Mutations in a minibinder against DNA polymerase III subunit chi

The target was the chi subunit of DNA polymerase III, the bacterial replicative polymerase, from Moraxellaceae.

Target sequence: MSAVNFYVLNDVQASHELFACRLCQRALQEGLPLFVWCESAEALERFDQLLWDFQASSFIPHDIDDARAPICLGLNIPDDFLQATPQKVGCLNLSGHAVTSAEALSRFDRVIEIIAANEAAKAAGRERFKAYKQQGITPITHQIK

Starting sequence of the 75-residue minibinder: SKWEKLLELVEEFQKRYPEITDVLIRPNSVIISLGRNYVQVRLVDGKFRFGIAKPEEKDGETAKKIYEELKKRLQ

This is the structural model for those sequences.
């Protein structure tokens, strides 16, 4: 069963995309492959650039639509990724949609949610939290100062 | 082409460095894996961009050698 973690950003100046880069960096250090589920082609392209340029001293290797990359960006959770992964894999959810497929929830050891410090993000986040609860998952919430 | 030159170097490195555990080739990107250490090269607007990540100490010196050699021979 997936562990779902919500990271609630409380600083209105904080960038959720830069925080996502830090989470990718942490996953790389842990040896946890991540699928980064992006909201749109525009968001994917922006995050791709951010990952490349994140920190000169801490490069984050990544690619698009190829689950063999240690950090894999995509617009849709690929069927082959879910079937071909024998090891622990995480999902960094930047899509705006909850991971509600039973198949996806069974394949991801971790689902990582980020809630930006604005009312629209909080409202959407409450809906995703509720969706996980309806799937029998009680998410863990982390308040980020 | 610049891309073909990169692919030839990667093939050469695969023969020279048994520490290479995987090579991921995409239309504009190559990731060379040495266990959990990585060297990535992209061709963007006719120019190469290079990155290296060494979260593990094992094979880190080899990853650095590959990274430096790529930068030297492709620029």

The site on the target combined helical residues (L28, Q29, D48, Q49, W52) with loop residues (D53, F59, P61 to D63, D66, R68 to P70), which the binder faced with a four-stranded sheet. All structures and outcomes here came from computation, and no affinity was measured. Each design was compared with the parent sequence, the best up to that point, and mutations always refer to the binder.

With I31M and Q40H, predicted affinity fell. On the second strand, M31 packed against target P61, H62 and P70, where isoleucine had made only marginal contact. On the third, H40 still lay against target W52 and F59 but lacked glutamine's hydrogen bond to the H62 backbone, a loss that may have outweighed the added packing.

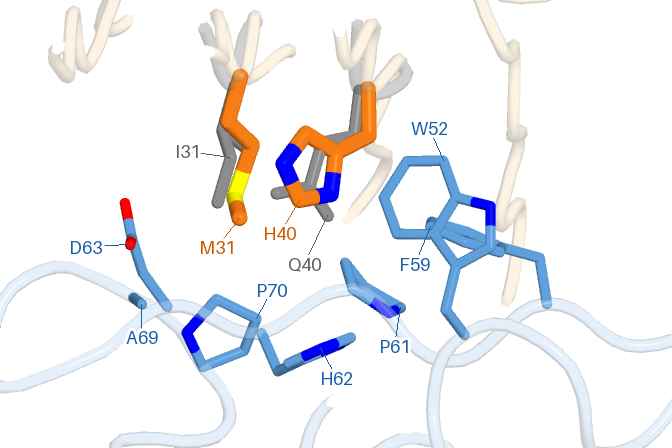
Q40H and I31M near target W52, F59, P61 and H62, with old side chains gray, new ones orange and target residues blue. Only one of the repeated predictions is pictured each time, with dashes for its possible hydrogen bonds; the text follows the consensus of the predictions, so the two can differ.

R26S, on the first strand, raised predicted affinity. Arginine had packed against target D63 and D66, with a salt bridge to D63 and a hydrogen bond to the I64 backbone, whereas serine simply hydrogen bonded to D63. An exposed salt bridge can cost much of its worth in lost water and side-chain freedom, so the short hydroxyl may have been the better fit. This design became the parent sequence.

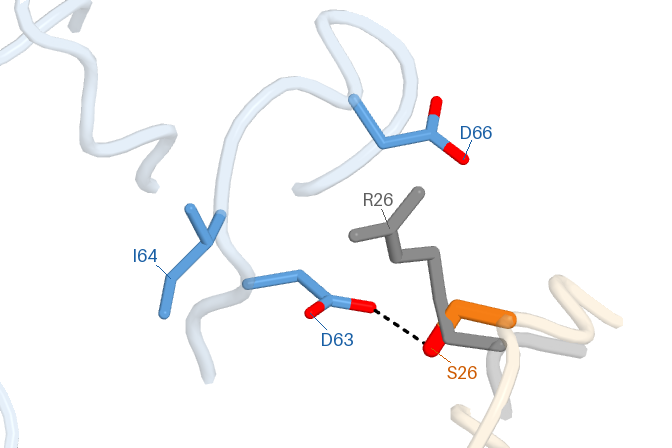
R26S beside target D63, I64 and D66.

P55V left computed binding about the same. In the loop after the fourth strand, valine rested on target L28 and Q29, which proline had only grazed. The closer contact brought no clear gain, and the parent sequence stayed.

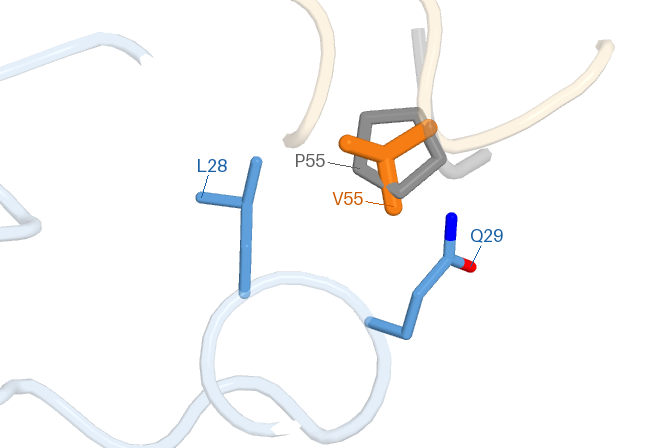
P55V beside target L28 and Q29.

For R49H, I52H and A53E, all on the fourth strand, the predicted effect was strongly negative. Binder H49 kept arginine's contact with target W52 but lost its salt bridge to target D53, while binder position 52 remained peripheral. E53 reached target L28 as well as P61, placing a charge against nonpolar side chains. Either the lost ion pair or the poorly solvated acid could have contributed.

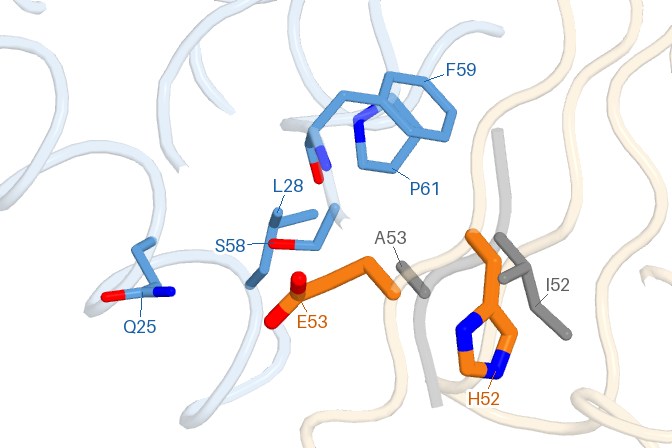
A53E and I52H near target L28, S58, F59 and P61.

Computed binding went down sharply with R36N, Q40S and I52Y, and the complex could not be modelled with confidence. In the parent sequence, binder R36 and Q40 had hydrogen bonded to the target backbone at Q29 and H62, and binder I52 had brushed F59. The shorter residues at 36 and 40 may have been unable to span those gaps.

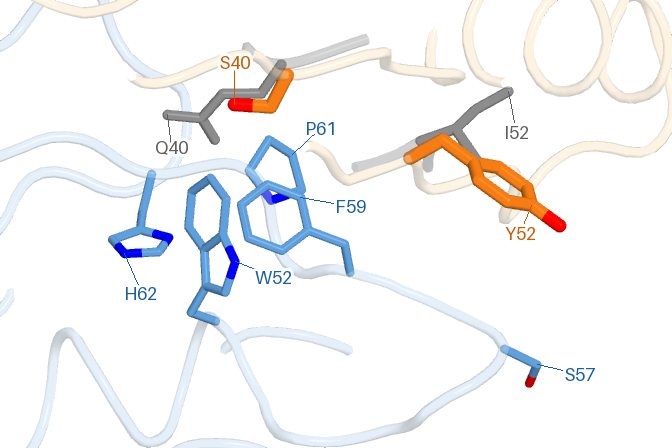
Q40S and I52Y near target W52, F59, P61 and H62.

L24D with Q40L was expected to reduce affinity greatly, and again no reliable pose emerged. On the first strand, L24 had lain against target D66, R68 and A69, so aspartate put a charge in place of a nonpolar contact. Leucine at 40 had no amide to offer the target backbone. Their separate costs were unknown.

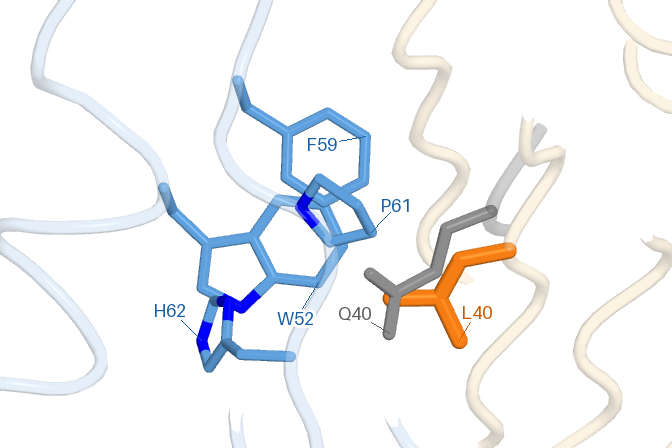
Q40L near target W52, F59, P61 and H62.

R36K and Y38H together lowered predicted affinity steeply. Lysine preserved the binder loop's hydrogen bond to the backbone of target Q29. On the third strand, histidine retained tyrosine's contacts with target P61 and P70 but lost L28. This suggested that the larger ring covered the nonpolar patch better, although lysine could not be cleared of a share in the loss.

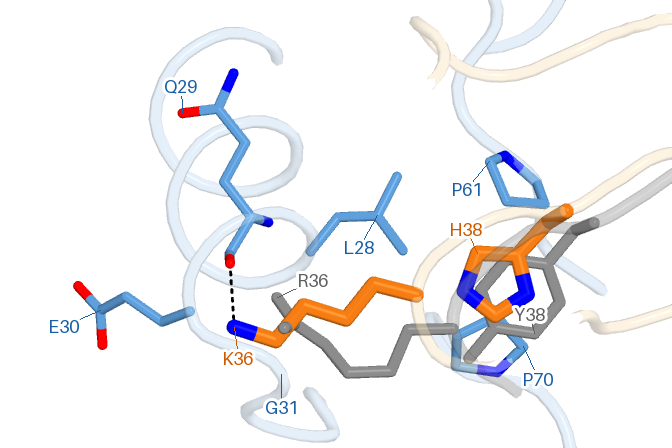
Y38H and R36K near target L28, Q29, P61 and P70.

The combination of Q40L, R42H and A53Q brought a large decrease in predicted affinity. L40 added packing on target P61 but gave up the H62 backbone bond. Also on the third strand, H42 still touched target W52 but lost arginine's salt bridge to D48 and hydrogen bond to H62. Binder Q53 traded target P61 for L28 and backbone bonds to S58 and F59. Binder S29 and I31 gained contacts while R49 left target W52, suggesting a rearranged interface whose new contacts did not repay the old.

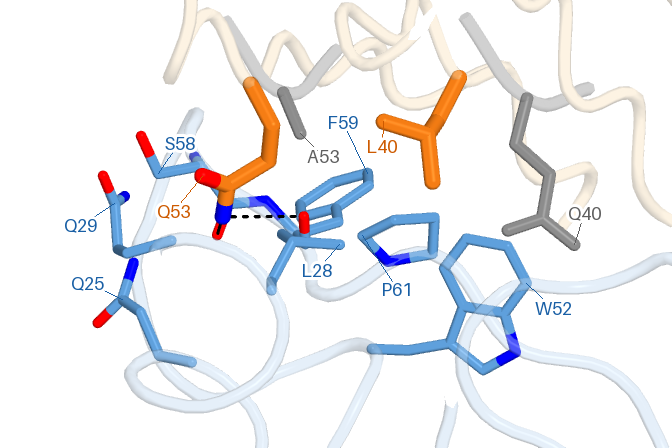
A53Q and Q40L near target L28, W52, S58, F59 and P61.

Predicted affinity decreased with L24I, I25L and A53T. Of leucine's former partners, I24 kept only target R68, while neighboring L25 formed a backbone hydrogen bond to that residue, which I25 had scarcely touched. Binder T53 sat on target P61 as alanine had. The contacts did not single out a cause.

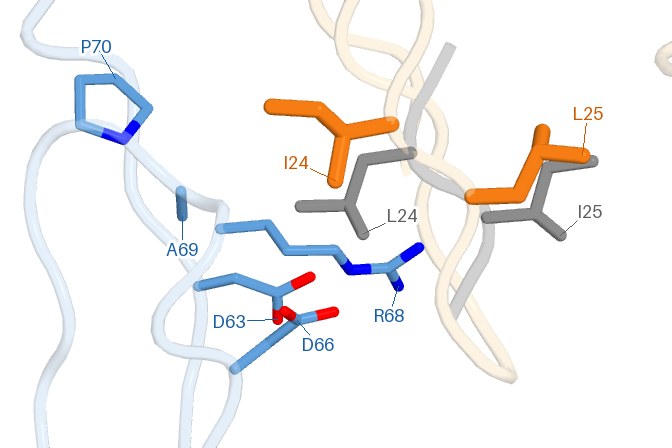
L24I and I25L near target D66, R68 and A69.

I31V, Y38F and Q40F sent computed binding far down and left the binding mode uncertain. Binder I31 had been marginal, but Y38 and Q40 had been central, covering target P61 and F59 among others. The two phenylalanines removed a hydroxyl and a hydrogen-bonding amide, and the added bulk at 40 may also have been hard to accommodate.

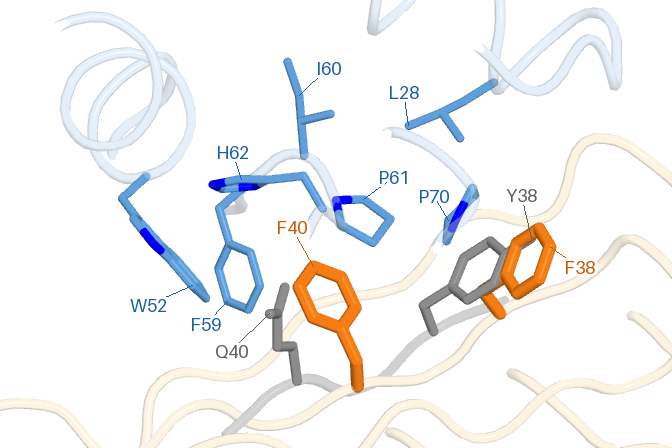
Q40F and Y38F near target L28, W52, F59, P61 and H62.

For R36E alone, the predicted effect was negative. Arginine's hydrogen bond to the target Q29 backbone disappeared, and glutamate found no stable partner. Backbone carbonyls near the end of a helix suit a positively charged donor, which probably explained why an acid fared poorly.

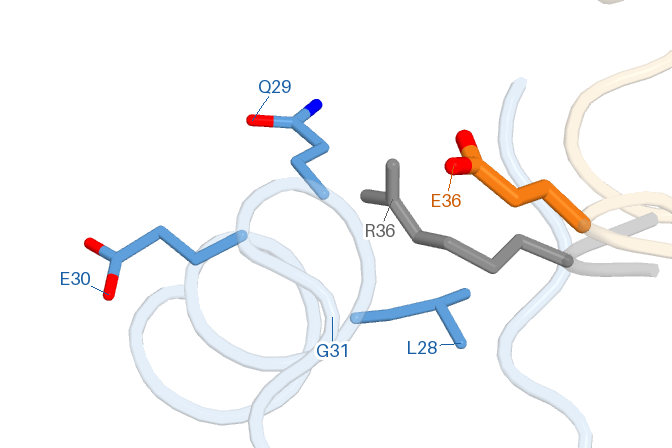
R36E near target L28, Q29, E30 and G31.

S26H was expected to reduce affinity. Histidine packed on target D63 and D66 and hydrogen bonded to D66, replacing serine's bond to D63. Like arginine, it touched more of the target yet fared worse than serine, pointing to a preference for a small side chain here.

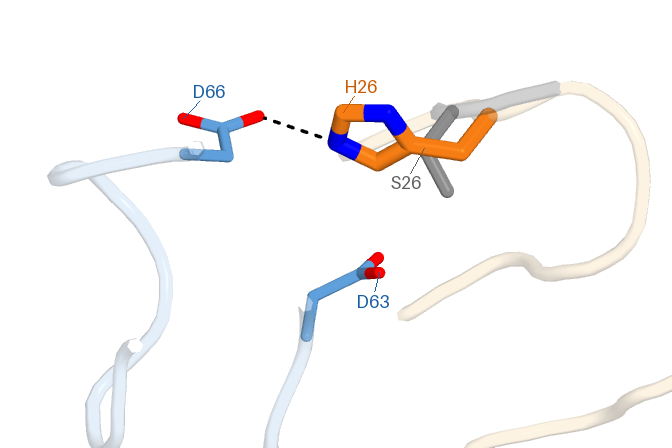
S26H beside target D63 and D66.

With S29T, P55V and L70F, computed binding went up. On the second strand, binder T29 packed against target D63, which serine had hardly reached, and V55 settled on target L28. Position 70, in the binder's second helix, made no steady contact before or after. Elsewhere, binder I25 gained a backbone hydrogen bond to target R68 and binder R49 bonded to target Q49, while R42 lost its bond to H62. P55V had been neutral alone, so the gain probably involved the other mutations, and all three entered the parent sequence.

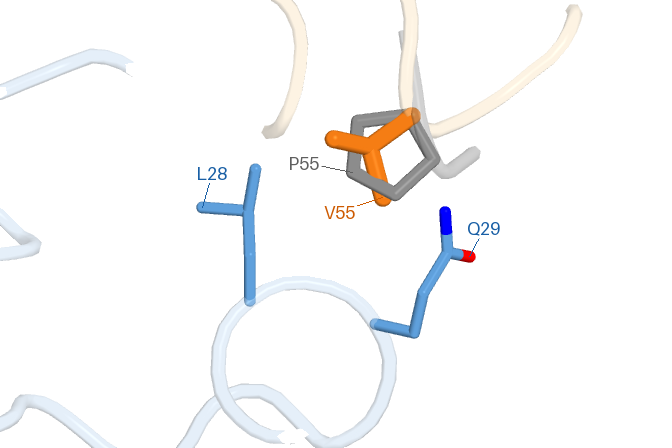
P55V near target L28 and Q29.

A53D made predicted affinity fall. The binder's aspartate contacted target F59 in addition to alanine's partner, P61. Pressing a carboxylate against these nonpolar rings probably cost more in desolvation than the extra contact returned.

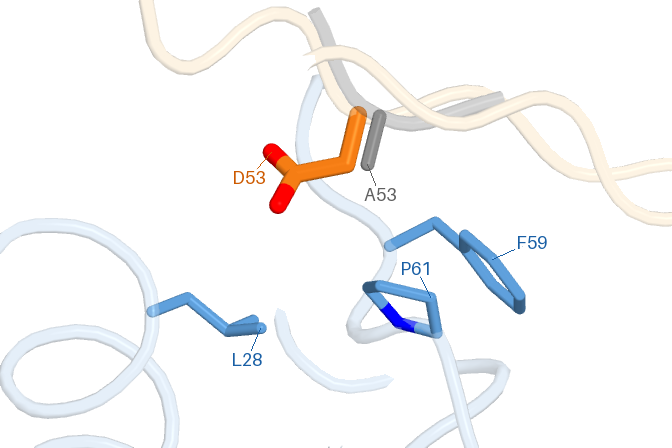
A53D near target L28, F59 and P61.

Predicted affinity was essentially unchanged by D45N. Neither residue at this binder loop position engaged the target steadily, consistent with its charge mattering little. Aspartate was retained.

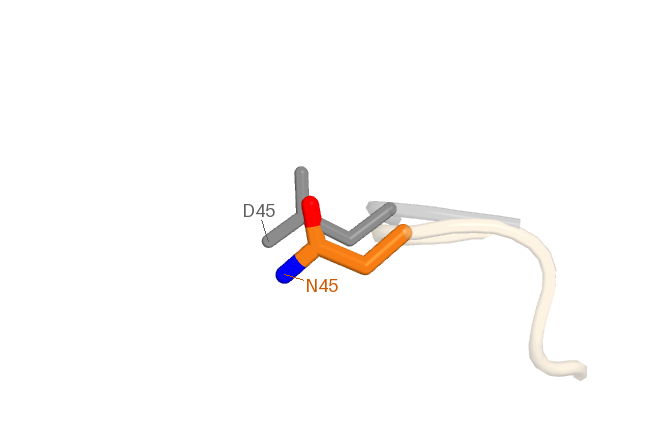
D45N, with no target residue close enough to be drawn.

Computed binding went down with R42M. Methionine preserved the packing on target W52 but could not form the salt bridge to D48, and the backbone bond from binder I25 to target R68 also vanished. Arginine's charge therefore seemed to matter beyond its long aliphatic stem.

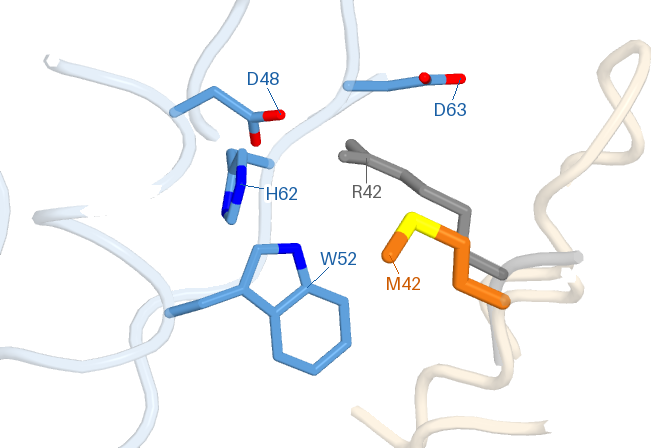
R42M near target D48, W52, H62 and D63.

L24D, G51N and A53S had a strongly negative predicted effect, with no dependable model of the complex. In the parent sequence, binder L24 had packed on the target loop around R68, G51 had lain just within reach of W52 and F59, and A53 had rested on P61. Aspartate near target D66 may have been repelled, and asparagine may have crowded the aromatic rings, but neither was tested alone.

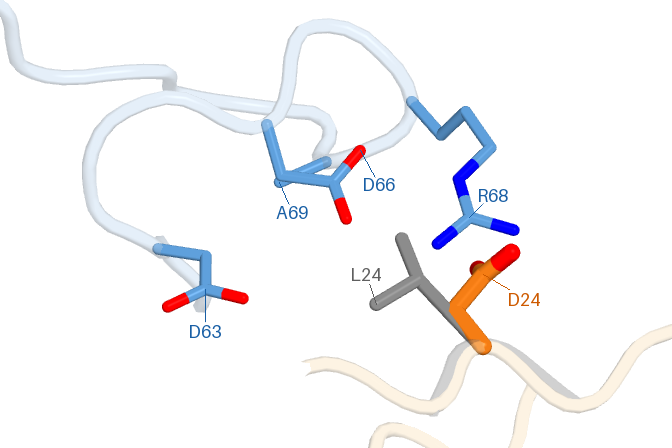
L24D laid onto the earlier design's pose, near target D63, D66, R68 and A69.

Predicted affinity rose with L24I and V44E. I24 kept the contact with target R68 and dropped those with D66 and A69, while position 44, on the binder's third strand, had no steady target contact as either residue. The contacts did not explain the gain, though isoleucine's preference for strands might have helped. Since L24I had also appeared in a poorer design, it could not be credited alone. Both mutations were kept.

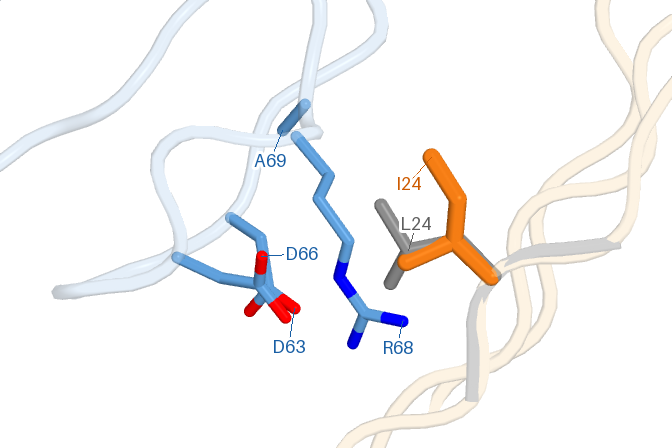
L24I near target D63, D66, R68 and A69.

That design was the best overall, carrying L24I, R26S, S29T, V44E, P55V and L70F. Its interface was modelled with confidence, and its predicted affinity was far above the starting design's.

Final sequence: SKWEKLLELVEEFQKRYPEITDVIISPNTVIISLGRNYVQVRLEDGKFRFGIAKVEEKDGETAKKIYEEFKKRLQ

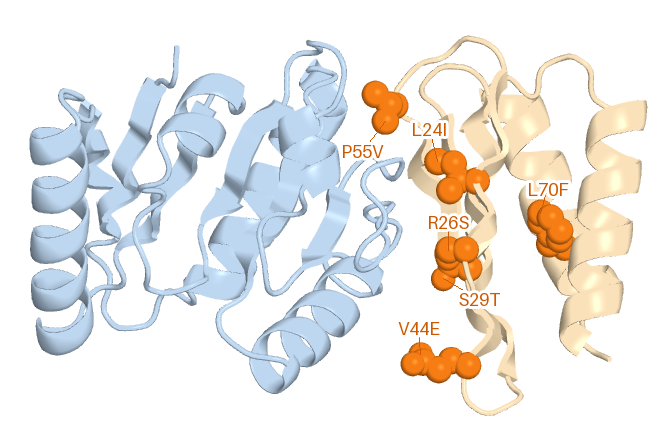
The final complex, with the target pale blue, the binder pale orange and side chains that differ from the start shown as orange spheres.

The predictions favored a binder that covered the target's nonpolar residues and anchored that packing with well-placed polar groups. Binder Y38 supplied a large ring over target L28, P61 and P70, and Q40 lay on W52 and F59 while bonding to the H62 backbone. Binder R42 and R49 flanked target W52 and paired with D48 and D53, and R36 donated hydrogen bonds to the target backbone at L28 and Q29. Single mutations supported the arginines at 36 and 42, whereas the case for Y38, Q40 and R49 rested on combinations.

Elsewhere the predictions favored compact side chains: serine at binder position 26 facing target D63, alanine at 53 against P61, and leucine or isoleucine at 24 beside R68. They argued against bulk at 26, acids at 36 and 53 and probably 24, and giving up the amide at 40 or the charge at 42. Added contact alone was a poor guide to predicted affinity.